The target is a gas vesicle synthesis protein from Paracoccaceae; gas vesicles are the gas-filled protein compartments that give some microbes buoyancy. The binder is a nanobody of 123 residues. Both chains are numbered sequentially as shown.

Target sequence: MEQPKPGSFSTEGGAAAMSMVEIIALARRALTAMNGSPIDAVAQCEGEDDGSWRVVIDVVESPARMGNNDLLCAYEIRVSPQGKVAGFQRLGRYHREDGSVG

Starting binder sequence: QVQLQESGGGLVQPGGSLRLSCAASGDFDSLIAVGWYRQAPGHQRELVAVKLDEAPTFYTESVKGRFTISRDNARKMVYLQMNSLKPEDTAVYYCNARSADVSSTNEDEYNYWGQGTQVTVSS

In silico complex, binder last:
Amino acid sequence: MEQPKPGSFSTEGGAAAMSMVEIIALARRALTAMNGSPIDAVAQCEGEDDGSWRVVIDVVESPARMGNNDLLCAYEIRVSPQGKVAGFQRLGRYHREDGSVG
Amino acid sequence: QVQLQESGGGLVQPGGSLRLSCAASGDFDSLIAVGWYRQAPGHQRELVAVKLDEAPTFYTESVKGRFTISRDNARKMVYLQMNSLKPEDTAVYYCNARSADVSSTNEDEYNYWGQGTQVTVSS
Repeated sequence: MEQPKPGSFSTEGGAAAMSMVEIIALARRALTAMNGSPIDAVAQCEGEDDGSWRVVIDVVESPARMGNNDLLCAYEIRVSPQGKVAGFQRLGRYHREDGSVG
Repeated sequence: QVQLQESGGGLVQPGGSLRLSCAASGDFDSLIAVGWYRQAPGHQRELVAVKLDEAPTFYTESVKGRFTISRDNARKMVYLQMNSLKPEDTAVYYCNARSADVSSTNEDEYNYWGQGTQVTVSS
């Protein structure tokens, strides 16, 4: 009797879906291949009905000279149901105090 | 693990062309990203081009329309075709690759660099 290995990442269509933690790790790795700015936060990670993922990550594009009002840049990473990065797009820049109420 | 080795650099006149090659050994199919960086003396290493899985290919602005990155999975090769070369393109060019295997958290186990190949563009 062979011991099955459920949850392993494979090329077969019956492979287990990646977890949110794994999707975030992949998206961070994709982002750092494209941009050397330090990551500030993962702002969104949403699974879609088709098994794909949309991840939004903010990087610090320019630190504030004083205070906490850094210039951030948001990037969208899309991951296919097969665990492949399918999209990478800069969404825009915003200052920390302008973009979030906390 | 993946090991990378560049070749194809050299001395060329402005307006000339070169093709850089990057041979990979090991688990090439696991790579999420393959790309080229360059570093001129006194400057930081900069991204030139990246193929990121199935996403559109990225090129830094100064090379768009002149450089083309390609990936040959059967041969485990990454290429950079460089046309219309300018003196500003003079640099050491590095092949870079990153693994999709997120079970590794140590950067040395998922981020791979070649040794670099010199490209010199001078009249």

The structures are modelled, and every effect on binding is likewise a computed judgement, drawn from how a prediction model scores the interface rather than from any experiment.

The starting design sits across a target helix (Glu22 to Met34) and an adjoining loop and strand (Gly83 to Phe88). In CDR1, binder Ile32 rests against target Leu26 and Val85. In CDR2, Leu52 covers a nonpolar patch including Ala30 and Met34, Asp53 lies beside Lys84 and hydrogen-bonds through its side chain to the backbone of Val85, and Glu54 and Ala55 pair with Val85 backbone to backbone. Phe58 touches Met34. In CDR3, Val102 meets Glu22, Ala25 and Leu26, Tyr110 lies on Arg29, and the backbones of Ser99, Asp101 and Ser104 bond to Arg29. Arg98 reaches Thr32 and the backbone of Arg29.

## Asp101Glu + Tyr110Leu

Both substitutions fall in CDR3 of the starting design, around target Arg29: Asp101 bonds to it through its backbone, and Tyr110 lays its ring against it. How does the loop take a longer acid and a residue with no ring?

Predicted affinity is lower, and the starting design stays the best so far. The model finds no dependable placement for the variant, so no new contacts can be read. Losing the aromatic surface beside Arg29 may contribute, but the two changes are not separated.

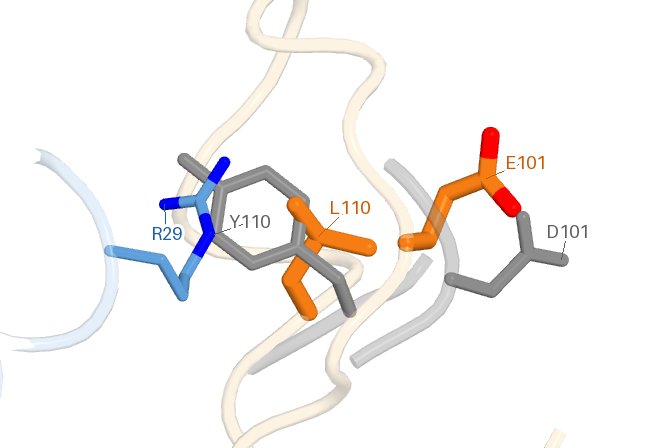
Asp101Glu and Tyr110Leu near target Arg29, with old side chains in gray, new ones in orange and target residues in blue. Dashes in these pictures mark polar contacts in a single prediction; the text goes by what most predictions agree on, which may be fewer bonds.

## Ile32Leu

In CDR1, Ile32 touches target Leu26 and Val85. The substitution keeps the side chain nonpolar and equal in size, but moves its branch point.

The design ranks higher and becomes the best so far. Leu32 keeps both contacts and adds Arg29 and Ala30, while binder Arg98 gains a hydrogen bond to the backbone of target Thr32. The likely reason is that leucine's shape covers more of the helix surface.

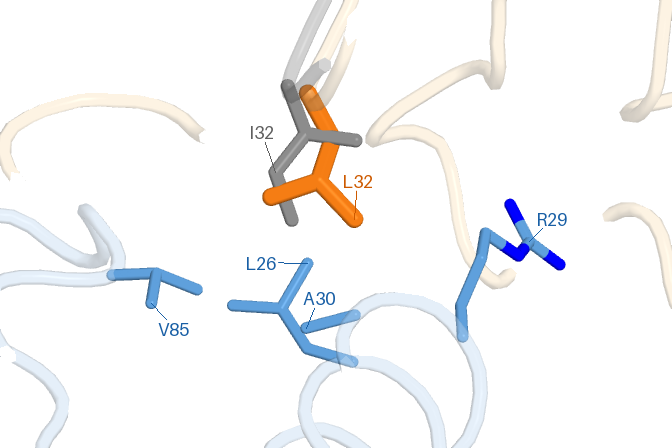
Ile32Leu beside target Leu26, Arg29, Ala30 and Val85.

## Asp53Thr + Arg98Ile

This pair removes two charges from the best design so far. Asp53 sits by target Lys84 and bonds to the backbone of Val85; Arg98 touches Arg29, Thr32 and Ala33 and hydrogen-bonds to Thr32.

The pair is predicted to be strongly deleterious and is dropped. The model cannot settle on a binding arrangement. A plausible cause is the loss of charged, hydrogen-bonding side chains at two polar points, though their shares are unknown.

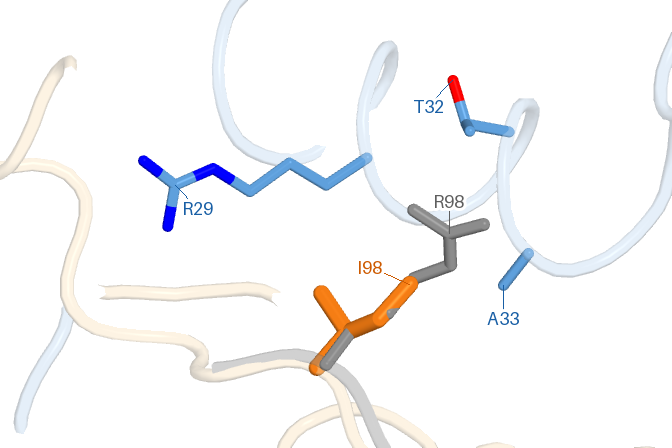
Arg98Ile near target Arg29, Thr32 and Ala33.

## Phe58Lys + Ser104Leu

Phe58, in CDR2, touches only target Met34. Ser104, in CDR3, bonds to Arg29 through its backbone, so its side chain is not what makes that contact.

Together the substitutions are predicted to improve binding, and both are carried forward. Lys58 still lies against Met34 and now hydrogen-bonds to its backbone. Leu104 keeps the backbone bond to Arg29, while framework Tyr37 loses its bond to Ala33. The new bond from Lys58 is a likely source of the gain, but the contribution of Leu104 cannot be excluded.

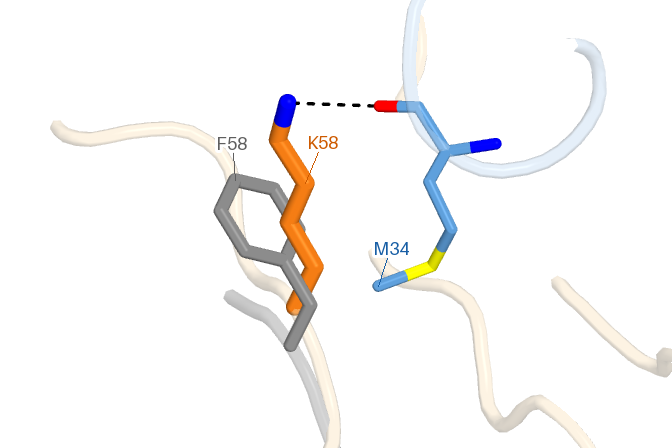
Phe58Lys at target Met34.

## Leu32Ile + Val102Pro

The first substitution restores the original CDR1 residue, where Leu32 now touches Leu26, Arg29, Ala30 and Val85. The second replaces Val102, which meets target Glu22, Ala25 and Leu26.

Predicted affinity is far lower, and neither change is kept. Ile32 reaches only Leu26 and Val85, and Pro102 only Glu22. Both positions lose nonpolar contact with the helix, which probably accounts for part of the drop.

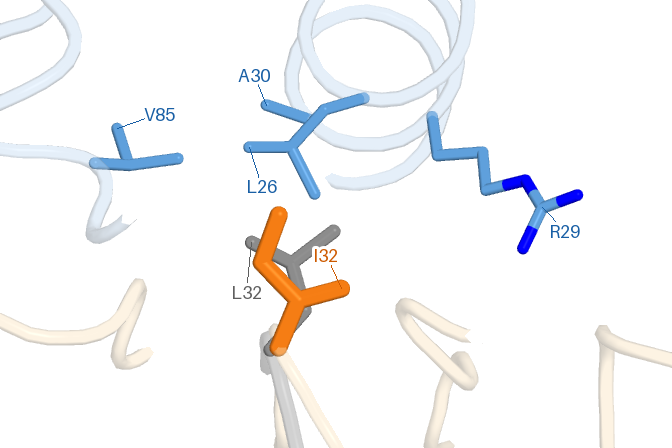
Leu32Ile beside target Leu26, Arg29, Ala30 and Val85.

## Asp53Ile + Leu104Phe

Here Asp53, with its contacts to Lys84 and Val85, becomes a nonpolar residue, and Leu104, bonded to Arg29 by its backbone, becomes aromatic.

The result ranks far lower, leaving the best design so far unchanged. Ile53 makes no lasting contact with the target, and Glu54 and Ala55 both lose their backbone pairing with Val85. Phe104 keeps its backbone bond. The damage centres on CDR2, perhaps because isoleucine cannot replace the acid's hydrogen bond.

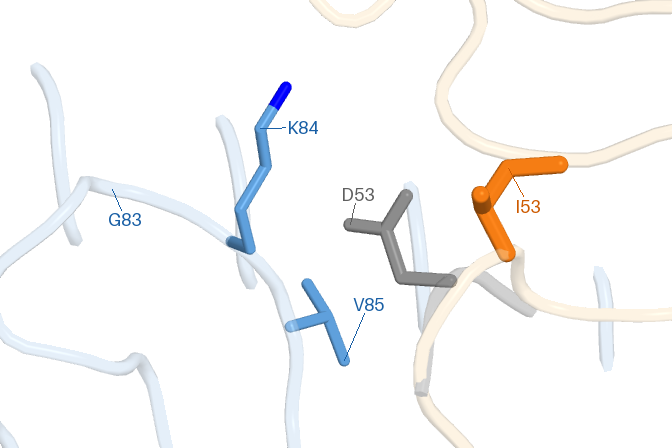
Asp53Ile near target Gly83, Lys84 and Val85.

## Thr57Pro + Val102Pro

Two prolines enter the best design so far. Thr57, in CDR2, has no steady contact with the target; Val102 touches Glu22, Ala25 and Leu26.

This combination is predicted to impair binding and is set aside. Pro57 remains without contact, and Pro102 loses all three of Val102's neighbours. That lost nonpolar contact is the more visible explanation, although Pro57 is not tested alone.

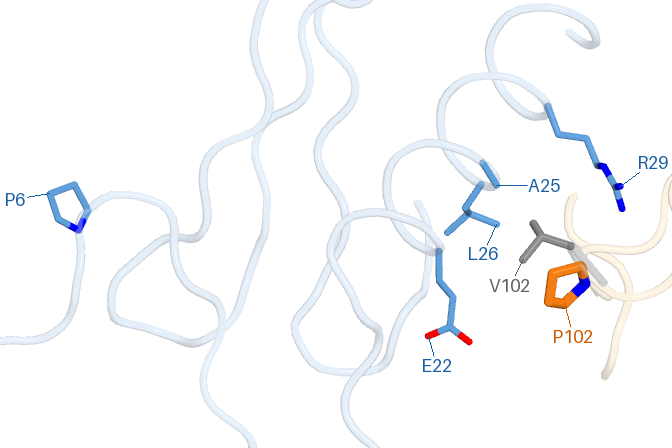
Val102Pro with target Pro6, Glu22, Ala25, Leu26 and Arg29.

## Leu32Phe + Tyr110Ile

Leu32 gives way to a larger aromatic residue, while Tyr110, which lies on target Arg29, loses its ring.

Predicted affinity drops, so Leu32 and Tyr110 remain. Phe32 touches the same four residues as Leu32, and Ile110 still lies on Arg29. Arg98, however, loses its hydrogen bond to target Thr32. The contacts explain the result only partly; Phe32's extra bulk may disturb its surroundings.

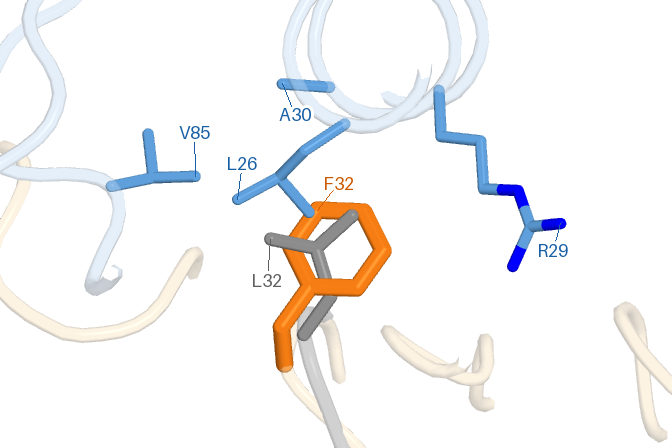
Leu32Phe beside target Leu26, Arg29, Ala30 and Val85.

## Leu32Gln

This single substitution puts a polar side chain where Leu32 touches Leu26, Arg29, Ala30 and Val85.

It ranks lower than the best design so far and is not adopted. Gln32 keeps only Leu26. Elsewhere, Ala55 loses Gly87 and Arg98 loses its hydrogen bond to Thr32. A polar amide is probably a poor match for this largely nonpolar patch.

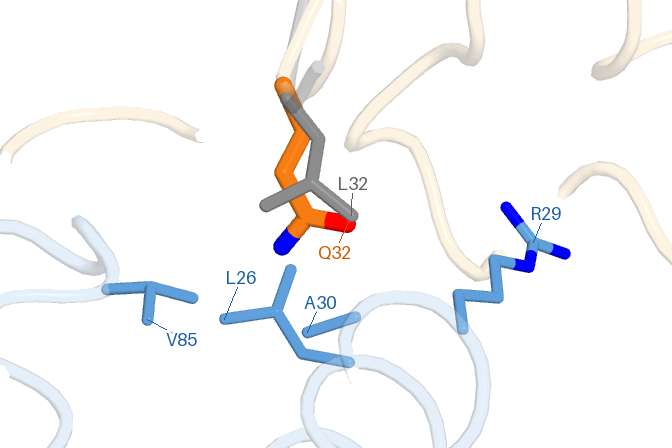
Leu32Gln beside target Leu26, Arg29, Ala30 and Val85.

## Leu52Tyr + Asp53Tyr

Two neighbouring CDR2 residues become tyrosine. Leu52 covers target Ala30, Met34 and Val85; Asp53 contacts Lys84 and Val85.

The double substitution is predicted to be severely deleterious, and the best design so far stands. No reliable pose emerges. Two bulky rings may simply be too large for the space that leucine and aspartate occupy.

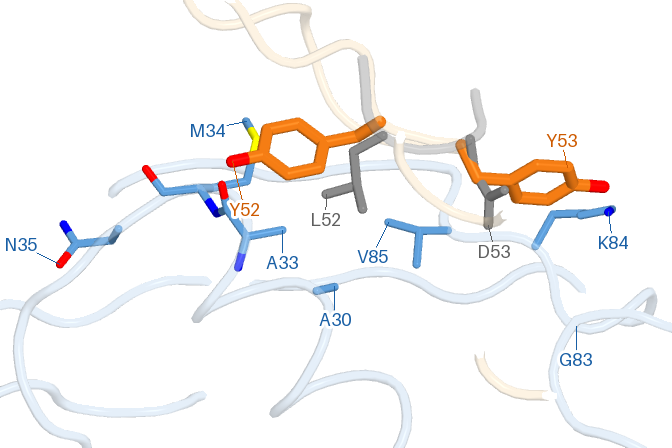
Leu52Tyr and Asp53Tyr near target Ala30, Ala33, Met34, Asn35, Gly83, Lys84 and Val85, with the variant laid onto the earlier design's pose.

## Leu52Tyr + Leu104Val

Tyrosine is tried again at position 52, this time with Asp53 intact. Leu104, whose backbone bonds to Arg29, becomes the smaller valine.

Again the design ranks far lower and is discarded, with no trustworthy interface to inspect. Tyrosine's size and polar hydroxyl may suit the nonpolar Leu52 site poorly, though Leu104Val could share the blame.

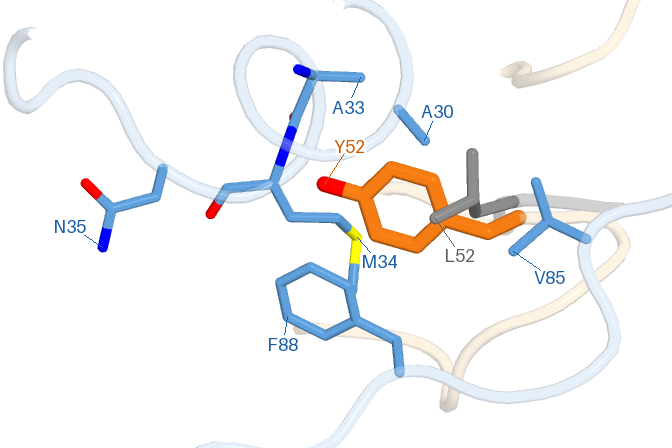
Leu52Tyr near target Ala30, Ala33, Met34, Asn35, Val85 and Phe88, with the variant laid onto the earlier design's pose.

## Ala55Phe

Ala55 pairs with target Val85 through its backbone and touches Gly87. The substitution exchanges one of the smallest side chains for one of the largest.

It is predicted to impair binding, so Ala55 stays. Phe55 does gain surface, touching Met34, Gly87 and Phe88, but the backbone pairing disappears and Leu32 loses Val85. The ring is probably too bulky to fit without disturbing its neighbours.

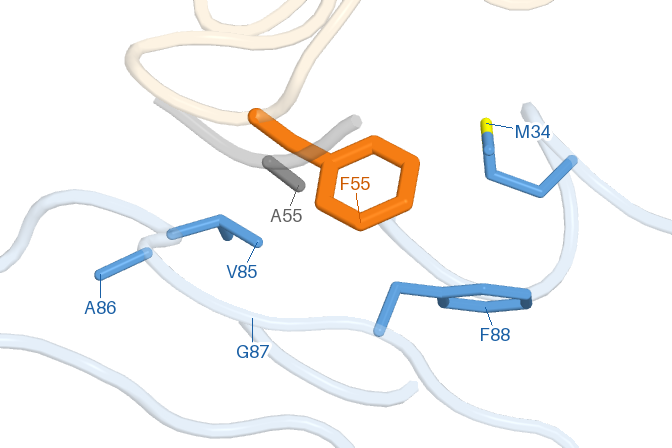
Ala55Phe near target Met34, Val85, Ala86, Gly87 and Phe88.

## Asp29Gln + Asp53Pro

Asp29, in CDR1, makes only marginal contact with target Lys84. Asp53 has the firmer role, beside Lys84 and bonded to the backbone of Val85.

Predicted affinity falls steeply, and both aspartates are retained. Gln29 is as marginal as Asp29, and Pro53 scarcely meets Val85. The backbone pairing of Glu54 and Ala55 with Val85 is lost, despite new contacts from Val50, Glu54 and Ala55. Proline's lack of an acidic group is a likely factor.

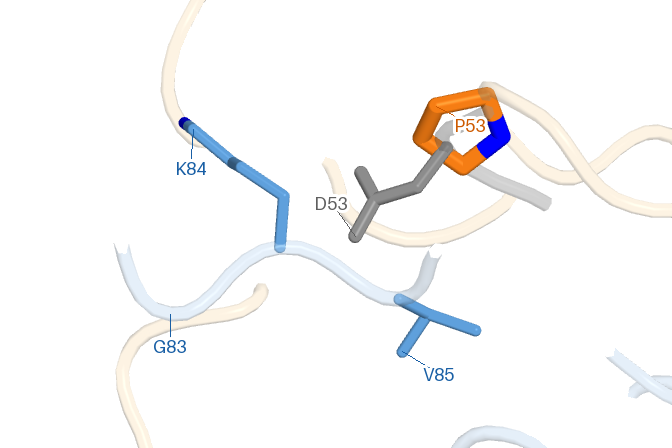
Asp53Pro near target Gly83, Lys84 and Val85.

## Ala55Gly + Val102Pro

Ala55 loses its only side-chain carbon, and Val102 again becomes proline, putting its contacts with Glu22, Ala25 and Leu26 at stake.

The pair ranks lower and is not carried forward. Gly55 keeps the pairing with Val85 but loses Gly87; Pro102 retains only Glu22. Asp53 forms a salt bridge with Lys84 yet gives up Val85. Reduced nonpolar contact at both sites fits the decline, without showing which matters more.

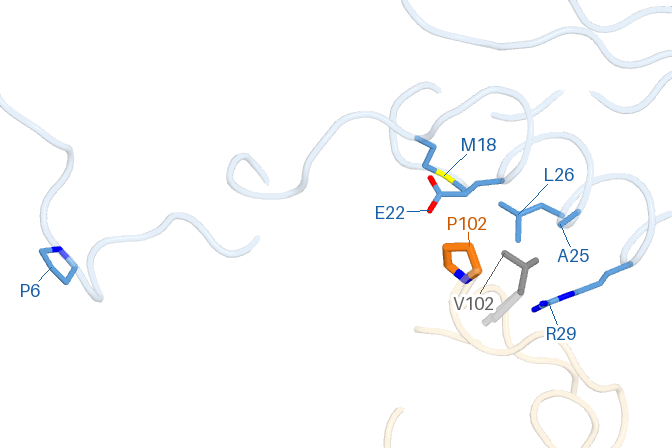
Val102Pro with target Pro6, Met18, Glu22, Ala25, Leu26 and Arg29.

## Arg98His + Ser99Gly

These neighbours sit in CDR3. Arg98 hydrogen-bonds to target Thr32 and touches Ala33; Ser99 bonds to Arg29 through its backbone.

The substitutions are predicted to be deleterious, and the best design so far keeps Arg98 and Ser99. His98 still touches Ala33 but loses the bond to Thr32, whereas Gly99 preserves its backbone bond. Histidine's shorter reach may explain the loss.

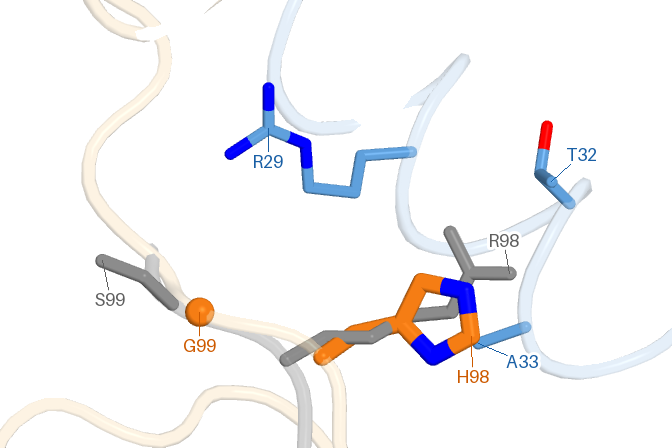
Arg98His and Ser99Gly near target Arg29, Thr32 and Ala33.

## Pro56Phe + Tyr110Arg

Pro56, in CDR2, only grazes target Met34. Tyr110 lies on Arg29, and its replacement brings a positive charge towards another.

Predicted affinity is far lower, and both original residues stay. The model offers no pose worth interpreting. Repulsion between Arg110 and target Arg29 is one plausible cause; the bulk of Phe56 is another possible contributor.

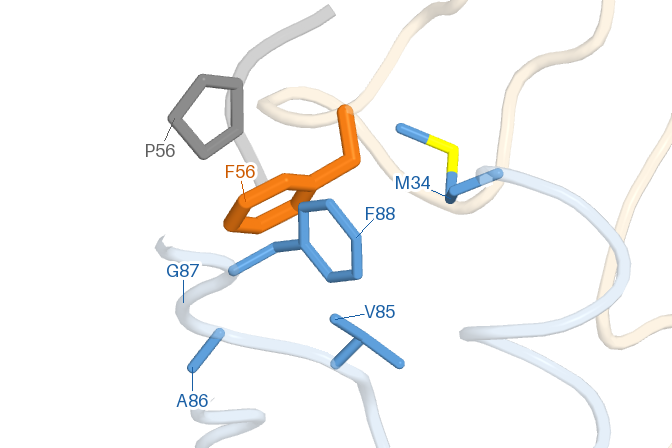
Pro56Phe near target Met34, Val85, Ala86, Gly87 and Phe88.

## Ala55Val + Thr57Pro

Position 55 receives a side chain of intermediate size in place of Ala55, which pairs with Val85 and touches Gly87. Thr57, still without steady contact, becomes proline.

The pair is predicted to be beneficial, and both substitutions join the best design so far. Val55 touches Val85, Ala86, Gly87 and Phe88, although the backbone pairing with Val85 is no longer seen. Added nonpolar contact probably outweighs that loss. Pro57 touches nothing steadily, but its effect is not isolated.

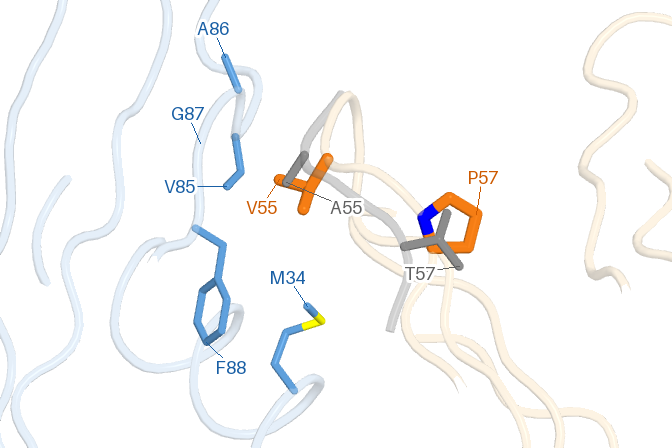
Ala55Val and Thr57Pro near target Met34, Val85, Ala86, Gly87 and Phe88.

## Val55Leu + Asn106Asp

Val55, with its four neighbours on the strand and loop, is enlarged slightly. Asn106, in CDR3, has no steady contact and gains a negative charge.

The change is predicted to be neutral, so the best design so far is left as it is. Leu55 keeps all four contacts and adds Met34, while Leu32 loses Val85. These shifts may offset each other. Asp106 remains without steady contact.

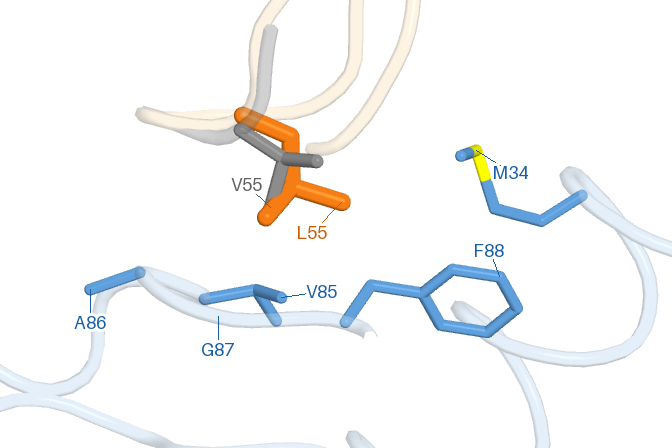
Val55Leu near target Met34, Val85, Ala86, Gly87 and Phe88.

## The resulting design

The overall best is the design carrying Ile32Leu, Ala55Val, Thr57Pro, Phe58Lys and Ser104Leu. Its predicted affinity is far higher than that of the starting design, and its modelled interface is confident.

Final binder sequence: QVQLQESGGGLVQPGGSLRLSCAASGDFDSLLAVGWYRQAPGHQRELVAVKLDEVPPKYTESVKGRFTISRDNARKMVYLQMNSLKPEDTAVYYCNARSADVSLTNEDEYNYWGQGTQVTVSS

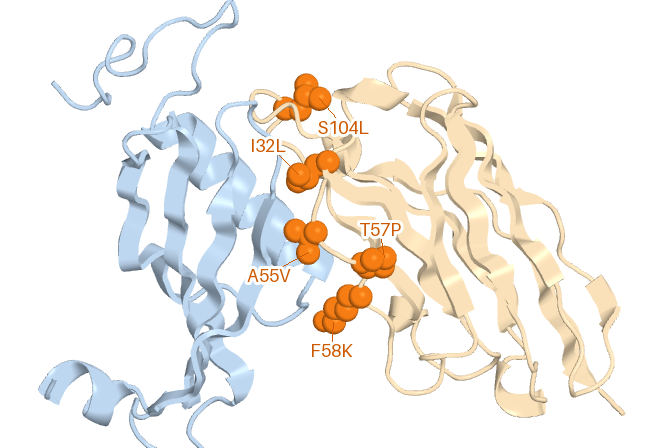
The whole final complex, with the target in pale blue, the binder in pale orange and the side chains that differ from the start as orange spheres.

## What this target wants from a binder

The predictions favor a nonpolar CDR1 and CDR2 surface against the helix and strand. Position 32 suits leucine: isoleucine covers less, glutamine is too polar, and phenylalanine ranks lower alongside another change. Position 52 favors leucine, with tyrosine failing in both pairings. Position 55 favors a medium nonpolar side chain; valine and leucine rank alike, while phenylalanine appears too large.

Polar contacts frame this surface. Aspartate at 53 looks important, since threonine, isoleucine, tyrosine and proline all rank far lower, though never tested alone. Lysine at 58 can bond to the backbone of Met34, and arginine at 98 to Thr32.

In CDR3, valine at 102 is favored over proline, and tyrosine at 110 over leucine, isoleucine or arginine, again only in combinations. Backbone bonds to Arg29 from 99, 101 and 104 leave the value of those side chains less certain. The predictions advise against bulky rings in CDR2, lost charge at 53 or 98, and added positive charge beside Arg29.